Designing an antibody Fv against WhiE I

The target is WhiE I from Streptomyces, possibly a single domain of the protein. Every structure and binding outcome here comes from a predictive model rather than from measurement.

Target sequence: MQRYAITFRVRPGTEEAVKELLMSYRPPKLHAADGTRLLGGSVFMKDGQIVRMIEIDGTLDGLIEHLSQDASIQEVERRLDEYLVEEDRRAADTPDGARAFFRRALMEHVTTRRAPDRAAAADGASS

Starting design: VH: EVQLVESGGGLMRPGGSLKLSCAASGFDIYEDWMSWVRQTPEKRLEWVAYIIAKTNKTYYADTEKGRFTISRDNAKNTLYLQLSSLKIEDTAMYYCVRMDNWEFAFRYWGQGTSVTVSS VL: DIKMTQSPSSMYASLGERVTFTCKASQDVDDDVSWFQQRPGKSPKTLIYRSDELADGVPSRFSGSGSGQDYSLTISSLEYEDMGVYFCLQMYDTPFTFGGGTKLELK

Predicted starting complex, target first:
Amino acid sequence: MQRYAITFRVRPGTEEAVKELLMSYRPPKLHAADGTRLLGGSVFMKDGQIVRMIEIDGTLDGLIEHLSQDASIQEVERRLDEYLVEEDRRAADTPDGARAFFRRALMEHVTTRRAPDRAAAADGASS
Amino acid sequence: EVQLVESGGGLMRPGGSLKLSCAASGFDIYEDWMSWVRQTPEKRLEWVAYIIAKTNKTYYADTEKGRFTISRDNAKNTLYLQLSSLKIEDTAMYYCVRMDNWEFAFRYWGQGTSVTVSS
Amino acid sequence: DIKMTQSPSSMYASLGERVTFTCKASQDVDDDVSWFQQRPGKSPKTLIYRSDELADGVPSRFSGSGSGQDYSLTISSLEYEDMGVYFCLQMYDTPFTFGGGTKLELK
């Protein structure tokens, strides 16, 4: 399982409209063309700074390509441009512009810690 | 465990009004998309309305817009459907449905509450 | 509005048979098709979402497939408990619309 996150900032006073937008869209298709699977995601906001995290099974390049061409994600990103601070706006409303935005906004993955699978642990203990 | 329990159905005359309730347990109704779906006496399923998680944003099946209103009370963990200006064709079993925002699907269905409109 | 057409309206099958239900959309619905089972006197139960994703707790003998306008639900080996009516639903665009259903009866 891989986790990736992007971060970007919205203008002061637009926070509630942005929350509504990010909660209201149809999620992207769950399978990318290269076989990458989308497994889950979260969105966080503090003081106009947004973090979008996504979990996948596959590749980063597969994820970026998939999101850049997904119709629902394209619509959300087009509407989001109204709220982004100037330096976070896309250079172009195209798949190339979306890919460039994603790579610029990509966060470094520092670490992940997870509890063990409880069902598997129970089986091992009973053996 | 998720439970959805509808209530408030009954026998009505055309032009009447009725408020359906759906008491939810096992999850926070505010955190998920919620929907109403009805099943006619001919057994056809018809989507009625949904309300988006963490918002007051609502969507309705096309015709007769303004006759029905979906809402929720987060403190009571309860979804509502206000039916107004009832017509005979509104006769149906009304189901409360929890939509999952990842699956984008009608995931959990209540048992339904029956509405009959006849003159 | 997007029309979802299910045919036939009913079918008969024997235990252990492979059964396939079909659903045709009046336009491309981008794999946003769900399948439901309704047993007599019960609420609908979700089997498949997003055309081919198996809902949690649904037996693996159920599977979904399709793309564009053409979708199907398959039971690999029919069991007695599978009797009921099967509905498809598109969630691509509002109003969300159901197919008319296909009733499955034991031969």
């Amino acid at each position: 399982m891989q986790r990736y996150a992007i971060t970007f900032r919205v203008r002061p006073g637009t926070e509630e409209a942005v929350k509504e937008l990010l909660m209201s869209y149809r999620p992207p298709k769950l399978h990318a063309a290269d076989g990458t699977r989308l497994l889950g995601g979260s969105v966080f906001m503090k003081d106009g700074q947004i973090v979008r995290m996504i979990e996948i099974d596959g590749t980063l390049d597969g994820l970026i390509e998939h999101l850049s061409q997904d119709a629902s994600i394209q619509e959300v990103e087009r509407r989001l441009d109204e709220y982004l601070v100037e330096e976070d706006r896309r250079a172009a409303d195209t798949p190339d512009g979306a890919r460039a935005f994603f790579r610029r906004a990509l966060m470094e993955h520092v670490t992940t810690r997870r509890a063990p699978d409880r069902a598997a642990a129970a089986d091992g203990a009973s053996s | 465990e998720v439970q959805l329990v509808e209530s408030g159905g009954g026998l009505m005359r055309p032009g009447g009004s009725l408020k359906l309730s759906c008491a939810a347990s096992g999850f926070d109704i505010y955190e998920d998309w919620m929907s109403w779906v009805r099943q006619t006496p001919e057994k056809r399923l018809e989507w009625v309305a949904y309300i988006i998680a963490k918002t007051n944003k609502t969507y309705y099946a096309d015709t007769e817009k303004g006759r029905f209103t979906i809402s929720r009370d987060n403190a009571k963990n309860t979804l509502y459907l206000q039916l107004s200006s009832l017509k005979i064709e509104d006769t149906a079993m009304y189901y409360c449905v929890r939509m999952d925002n990842w699956e984008f699907a009608f995931r959990y269905w209540g048992q339904g509450t029956s509405v009959t409109v006849s003159s | 509005d997007i029309k979802m057409t299910q045919s036939p309206s009913s079918m008969y099958a024997s235990l252990g048979e492979r059964v396939t239900f079909t659903c045709k959309a009046s336009q491309d619905v981008d794999d946003d098709v769900s399948w439901f089972q309704q047993r007599p006197g019960k609420s609908p139960k979700t089997l498949i979402y997003r055309s081919d994703e198996l809902a949690d707790g649904v037996p693996s003998r159920f599977s979904g497939s399709g793309s564009g306008q053409d979708y199907s639900l398959t039971i690999s080996s029919l069991e007695y408990e599978d009797m009921g009516v099967y509905f498809c639903l598109q969630m691509y665009d509002t109003p969300f619309t159901f197919g008319g259903g296909t009733k499955l009866e034991l031969k």

Numbering is sequential along each chain. Binder residues are marked VH or VL, and unmarked residues belong to the target.

The starting Fv spans a helix, a loop and a strand. On the helix, VH W33 and VH I52 rest against S24, VH K54 against M23, and VH T55 and VH K57 against E20. From CDR-H3, VH W102 lies across loop residue L30 and strand residues L38, L39 and G40, while VH F104 covers R26 and P27. In CDR-L1, VL D30 forms salt bridges with R26 and K29, and VL D32 with R26. In CDR-L2, VL R50 hydrogen-bonds to the backbone of P27 and P28, close to the like charge of R26, and VL E53 touches L30 and hydrogen-bonds to H31.

1. With VL D30N and VL E53W, computed binding goes down, so the starting design remains the running best. The asparagine hydrogen-bonds to K29 but, being neutral, forfeits both salt bridges. The tryptophan keeps the H31 bond and lies against L30, H31 and R37. The added surface apparently cannot repay the loss of two negative charges beside a basic loop.

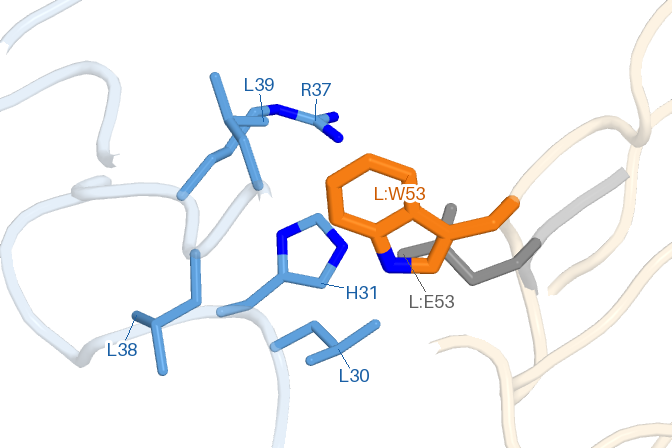
VL E53W near L30, H31 and R37, with the old side chain gray, the new one orange and target residues blue. Here and below, any dashes link polar atoms that lie close in one sampled model; the text counts only contacts that most of the models share.

2. The candidate carrying VH W102V, VL D32Q and VL E53M is predicted to bind far more weakly and is dropped. It has no reliable modelled pose, so its contacts cannot be read. Valine is probably too small to span the L30 and L38 patch, and two acids disappear as well.

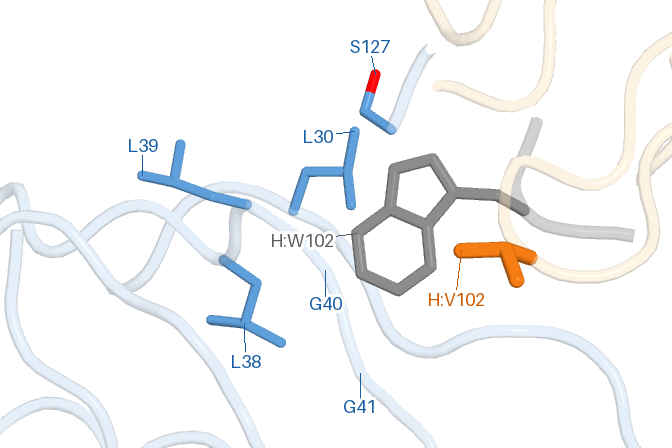
VH W102V with L30, L38, L39 and G40.

3. VH K54R and VH W102F send computed binding up, and both are carried forward. The arginine in CDR-H2 only grazes M23, while the phenylalanine keeps all of tryptophan's partners, suggesting that a single nonpolar ring is enough here. Elsewhere, VL D31 gains a salt bridge to K29 and VL Y92 meets R26. Neither edit can be credited alone.

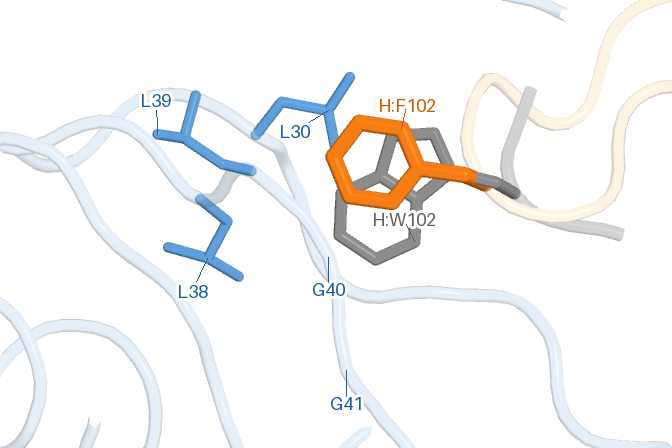
VH W102F with L30, L38, L39 and G40.

4. After VH I52Q and the framework edit VL Y49L, computed binding goes down and the pair is discarded. Isoleucine sat against S24, whereas the polar glutamine merely brushes the helix. The leucine gives up tyrosine's faint touch on L30. Although VL D52 picks up K29, VL D30 lets go of it, and VL R50 loses its bond to P28.

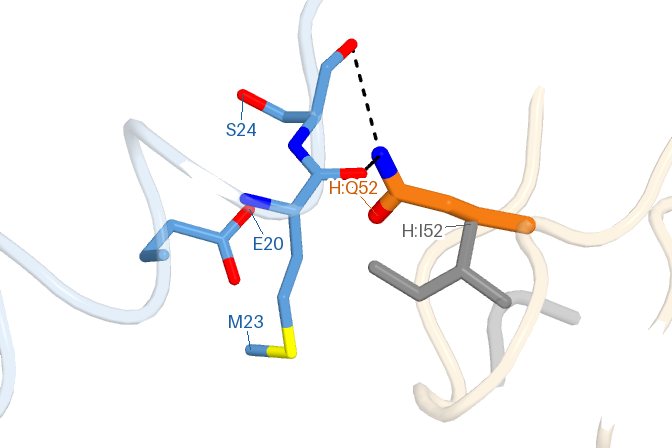
VH I52Q beside E20, M23 and S24.

5. VL R50H with VL E53Q is predicted to bind more weakly, leaving the running best unchanged. The shorter histidine no longer reaches the backbone of P27 and P28. Glutamine still bonds to H31 but loses the salt bridge that glutamate makes to R37 in the running best. The arginine's backbone bonds may be worth its awkward position among positive charges.

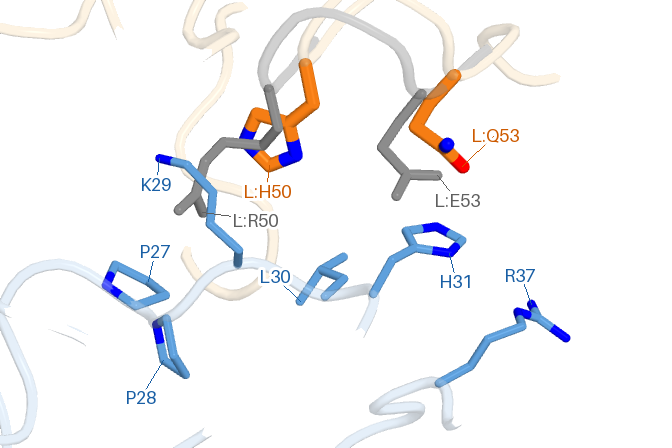
VL R50H and VL E53Q with P27, P28, H31 and R37.

6. For VH R98Q plus VL D32Q, computed binding goes down sharply, and neither stays. VH position 98 has no lasting target contact in either form, though it could shape CDR-H3. The glutamine in VL loses the salt bridge to R26, and VL R50 loses both backbone bonds. The acid may help by offsetting the positive charge crowded here.

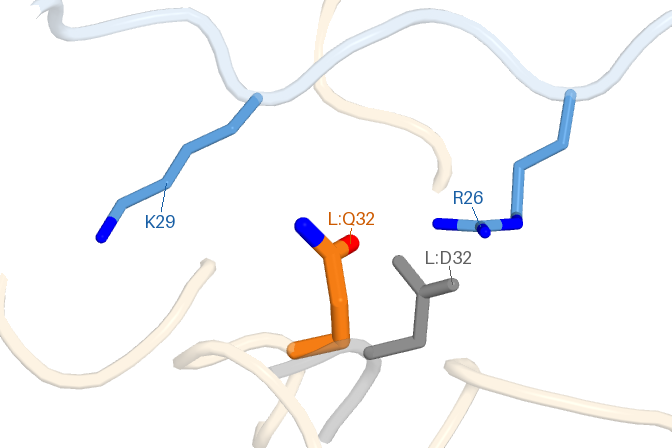
VL D32Q beside R26 and K29.

7. Combining VH I52V, VL D30W and VL D32Y gives a candidate predicted to bind much more weakly, and it is set aside. Valine loses S24. The tryptophan finds A71, while the tyrosine lies on R26 and P27 and bonds to the P27 backbone. Both replace salt-bridging acids, so aromatic bulk seems a poor substitute for charge.

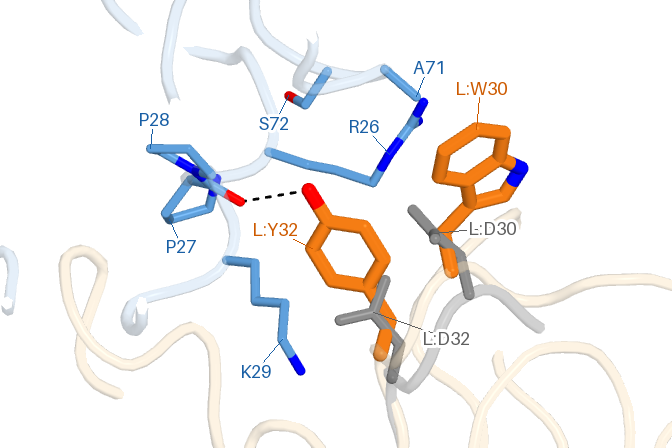
VL D30W and VL D32Y with R26, P27, K29 and A71.

8. With VH D100V and VH N101W, computed binding is about unchanged, and the running best stands. Neither residue at VH position 100 holds the target. Where asparagine skimmed P27, tryptophan covers Y25 and P27 and bonds to the Y25 backbone. These extra contacts bring no evident gain, for reasons the structure leaves unclear.

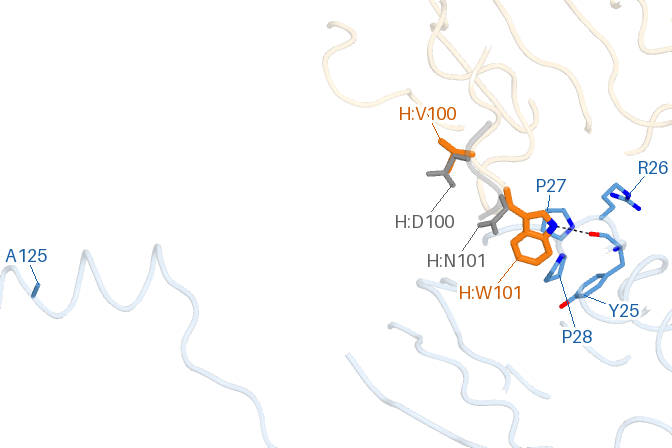
VH D100V and VH N101W with Y25, R26 and P27.

9. VH F104I, VH Y108N and VL D31S take computed binding down and are not kept. Isoleucine retains P27 but loses R26, whose charged group can favor an aromatic face. Serine abandons K29, and the salt bridges from VL D30 to K29 and VL E53 to R37 also go. VH position 108 stays off the target.

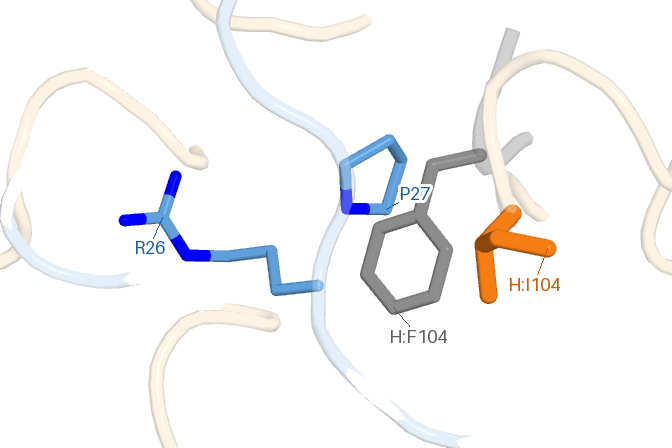
VH F104I with R26 and P27.

10. The pair VH F102Y and VL D32S is predicted to bind far more weakly and is rejected. Tyrosine keeps most of phenylalanine's packing and adds hydrogen bonds to the backbone of L38 and G40. Serine loses the R26 salt bridge, and bridges to K29 and R37 break elsewhere. Lost charge pairing is the likelier cause, though burying a hydroxyl may also cost something.

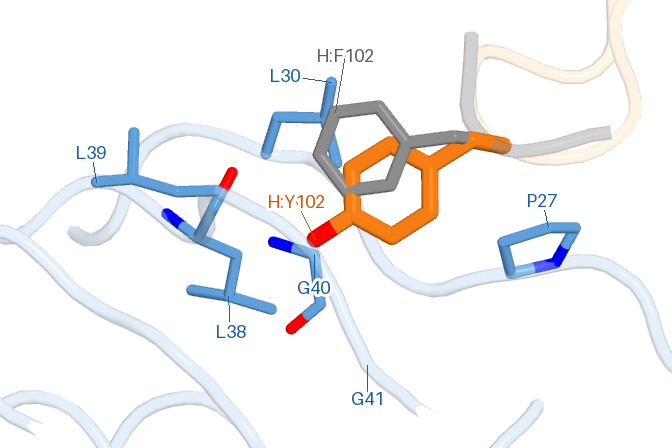
VH F102Y with L30, L38, L39 and G40.

11. Given VH M99F and VL E53D, computed binding goes up, making this candidate the running best. VH position 99 has no persistent target contact before or after. The shorter acid gives up the bonds to H31 and R37, while VL D52 replaces VL D30 as a partner of K29. The contacts do not explain the gain; an indirect effect on loop shape is possible.

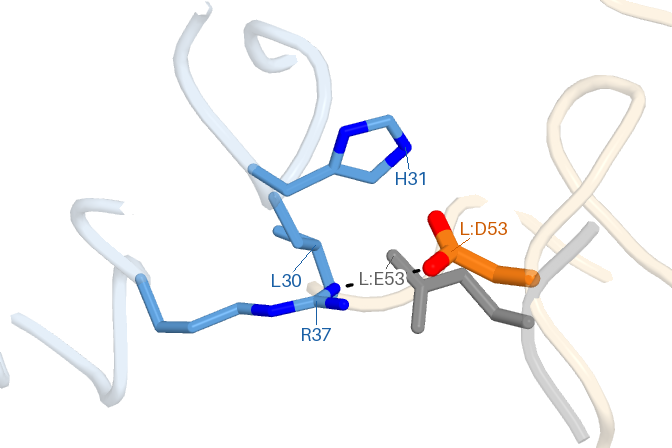
VL E53D with L30, H31 and R37.

12. VL M91I and VL Y92L, both in CDR-L3, yield a candidate predicted to bind much more weakly, and the running best holds. VL position 91 stays clear of the target, and leucine only brushes R26, as tyrosine did. So little changes at the interface that the cause is uncertain. These residues may support the neighboring loops.

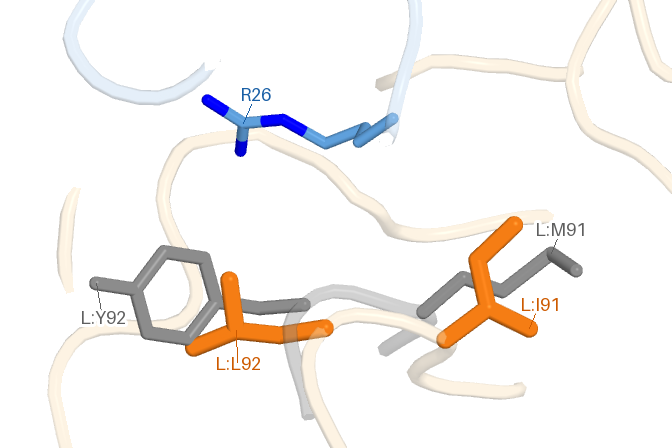
VL M91I and VL Y92L with R26.

13. With VH F102M and VL D31G, computed binding goes down, so both are left behind. Methionine reaches the same residues as phenylalanine, though its flexible chain may fit less snugly. Glycine removes a salt bridge to K29 and could loosen CDR-L1. Either edit could be responsible.

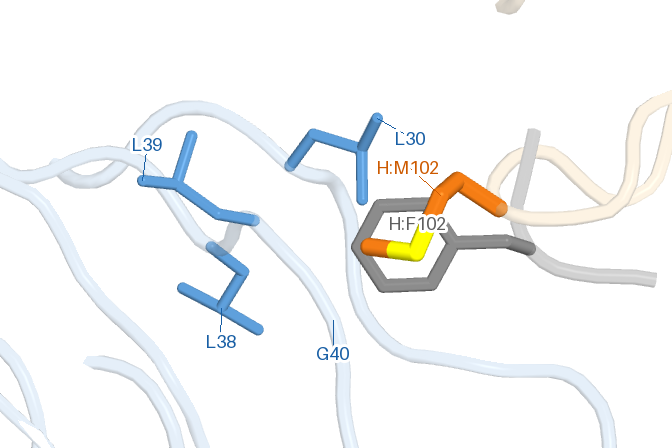
VH F102M with L30, L38, L39 and G40.

14. VH A53V and VL D52R leave computed binding roughly level and are not adopted. Valine loses alanine's light touch on M23. The charge reversal ends a salt bridge with K29, but VL D30 takes up that lysine again, which may compensate.

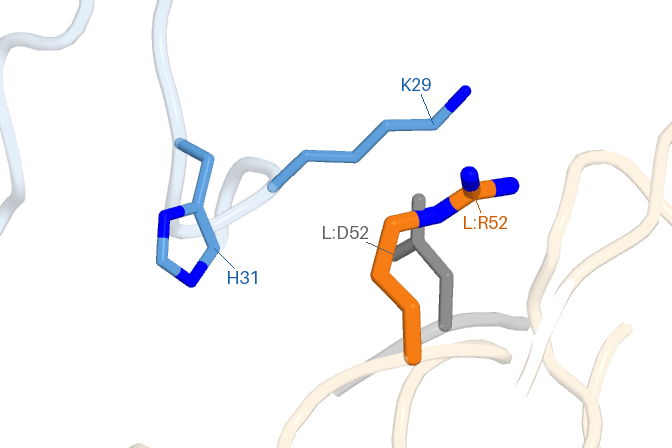
VL D52R with K29 and H31.

15. The candidate with VH E103I, VH F104Y and VL D32E is predicted to bind more tightly and becomes the running best. Isoleucine settles against L30, a hydrophobic partner that glutamate hardly touched. Tyrosine preserves the ring over R26 and P27. The longer acid in VL bridges both R26 and K29, and VL D30 also engages K29, displacing VL D31 and VL D52. Each edit is chemically plausible, but none is tested alone.

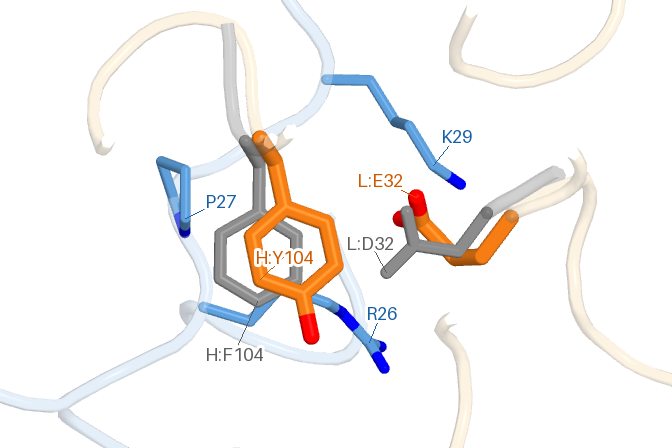
VH F104Y and VL D32E with R26, P27 and K29.

16. Under VH Y59L, VH F102L and VL D30G, computed binding goes down steeply, and the candidate is discarded. VH position 59 loses a marginal contact with S24. The leucine at VH position 102 keeps L30 and G40 but misses L38 and L39. Glycine erases salt bridges to R26 and K29, so the hydrophobic and charged contacts shrink together.

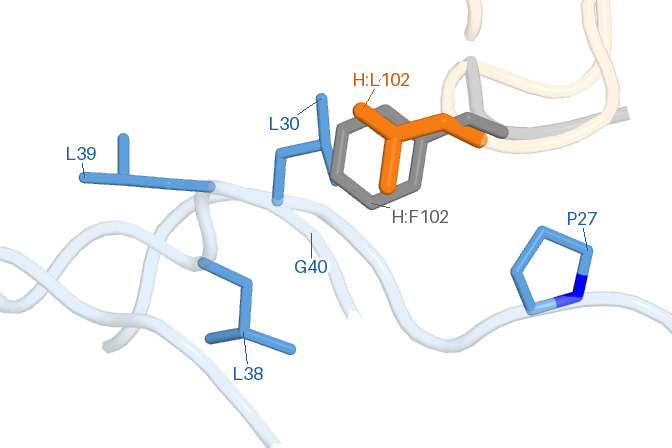
VH F102L with L30, L38, L39 and G40.

17. VH F102K with VL D53N is predicted to bind far more weakly and is not retained. Lysine leaves the strand and only skims P27 and L30, as might be expected of a charge facing a nonpolar patch. Asparagine loses the H31 hydrogen bond that aspartate makes in the running best, and VL D30 releases R26.

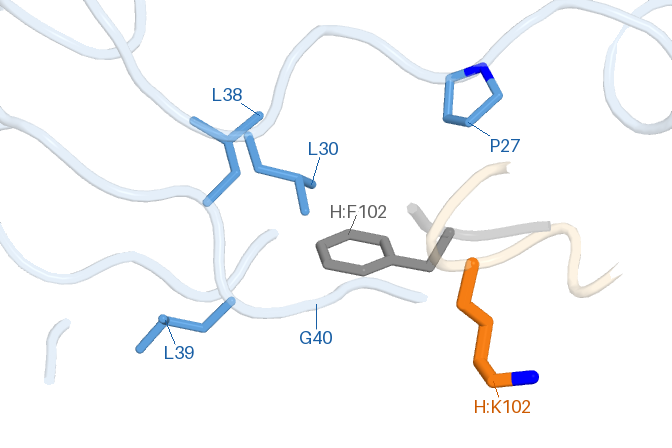
VH F102K with P27, L30, L38, L39 and G40.

The best design overall is candidate 15, which has a confidently modelled interface and is predicted to bind far more tightly than the start. It carries VH K54R, M99F, W102F, E103I and F104Y, together with VL D32E and E53D.

Final design: VH: EVQLVESGGGLMRPGGSLKLSCAASGFDIYEDWMSWVRQTPEKRLEWVAYIIARTNKTYYADTEKGRFTISRDNAKNTLYLQLSSLKIEDTAMYYCVRFDNFIYAFRYWGQGTSVTVSS VL: DIKMTQSPSSMYASLGERVTFTCKASQDVDDEVSWFQQRPGKSPKTLIYRSDDLADGVPSRFSGSGSGQDYSLTISSLEYEDMGVYFCLQMYDTPFTFGGGTKLELK

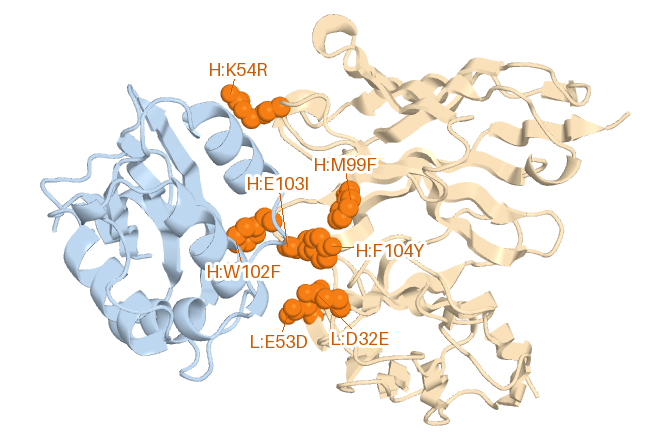
The final complex, with the target pale blue, the binder pale orange and side chains that differ from the start as orange spheres.

Because the edits always come in groups, the lessons are inferences. The predictions favor acids facing R26 and K29: aspartate at VL position 30, and glutamate or aspartate at VL position 32. They favor phenylalanine at VH position 102 across L30, L38, L39 and G40, a hydrophobic neighbor in VH I103, and an aromatic ring at VH position 104 over R26 and P27. Around this core, they support keeping VL R50 on the loop backbone, an acid at VL position 53 near H31, VH I52 against the helix, and VL M91 and VL Y92 in CDR-L3. They disfavor neutralizing the CDR-L1 acids, even with large aromatics, and placing a small or charged side chain at VH position 102.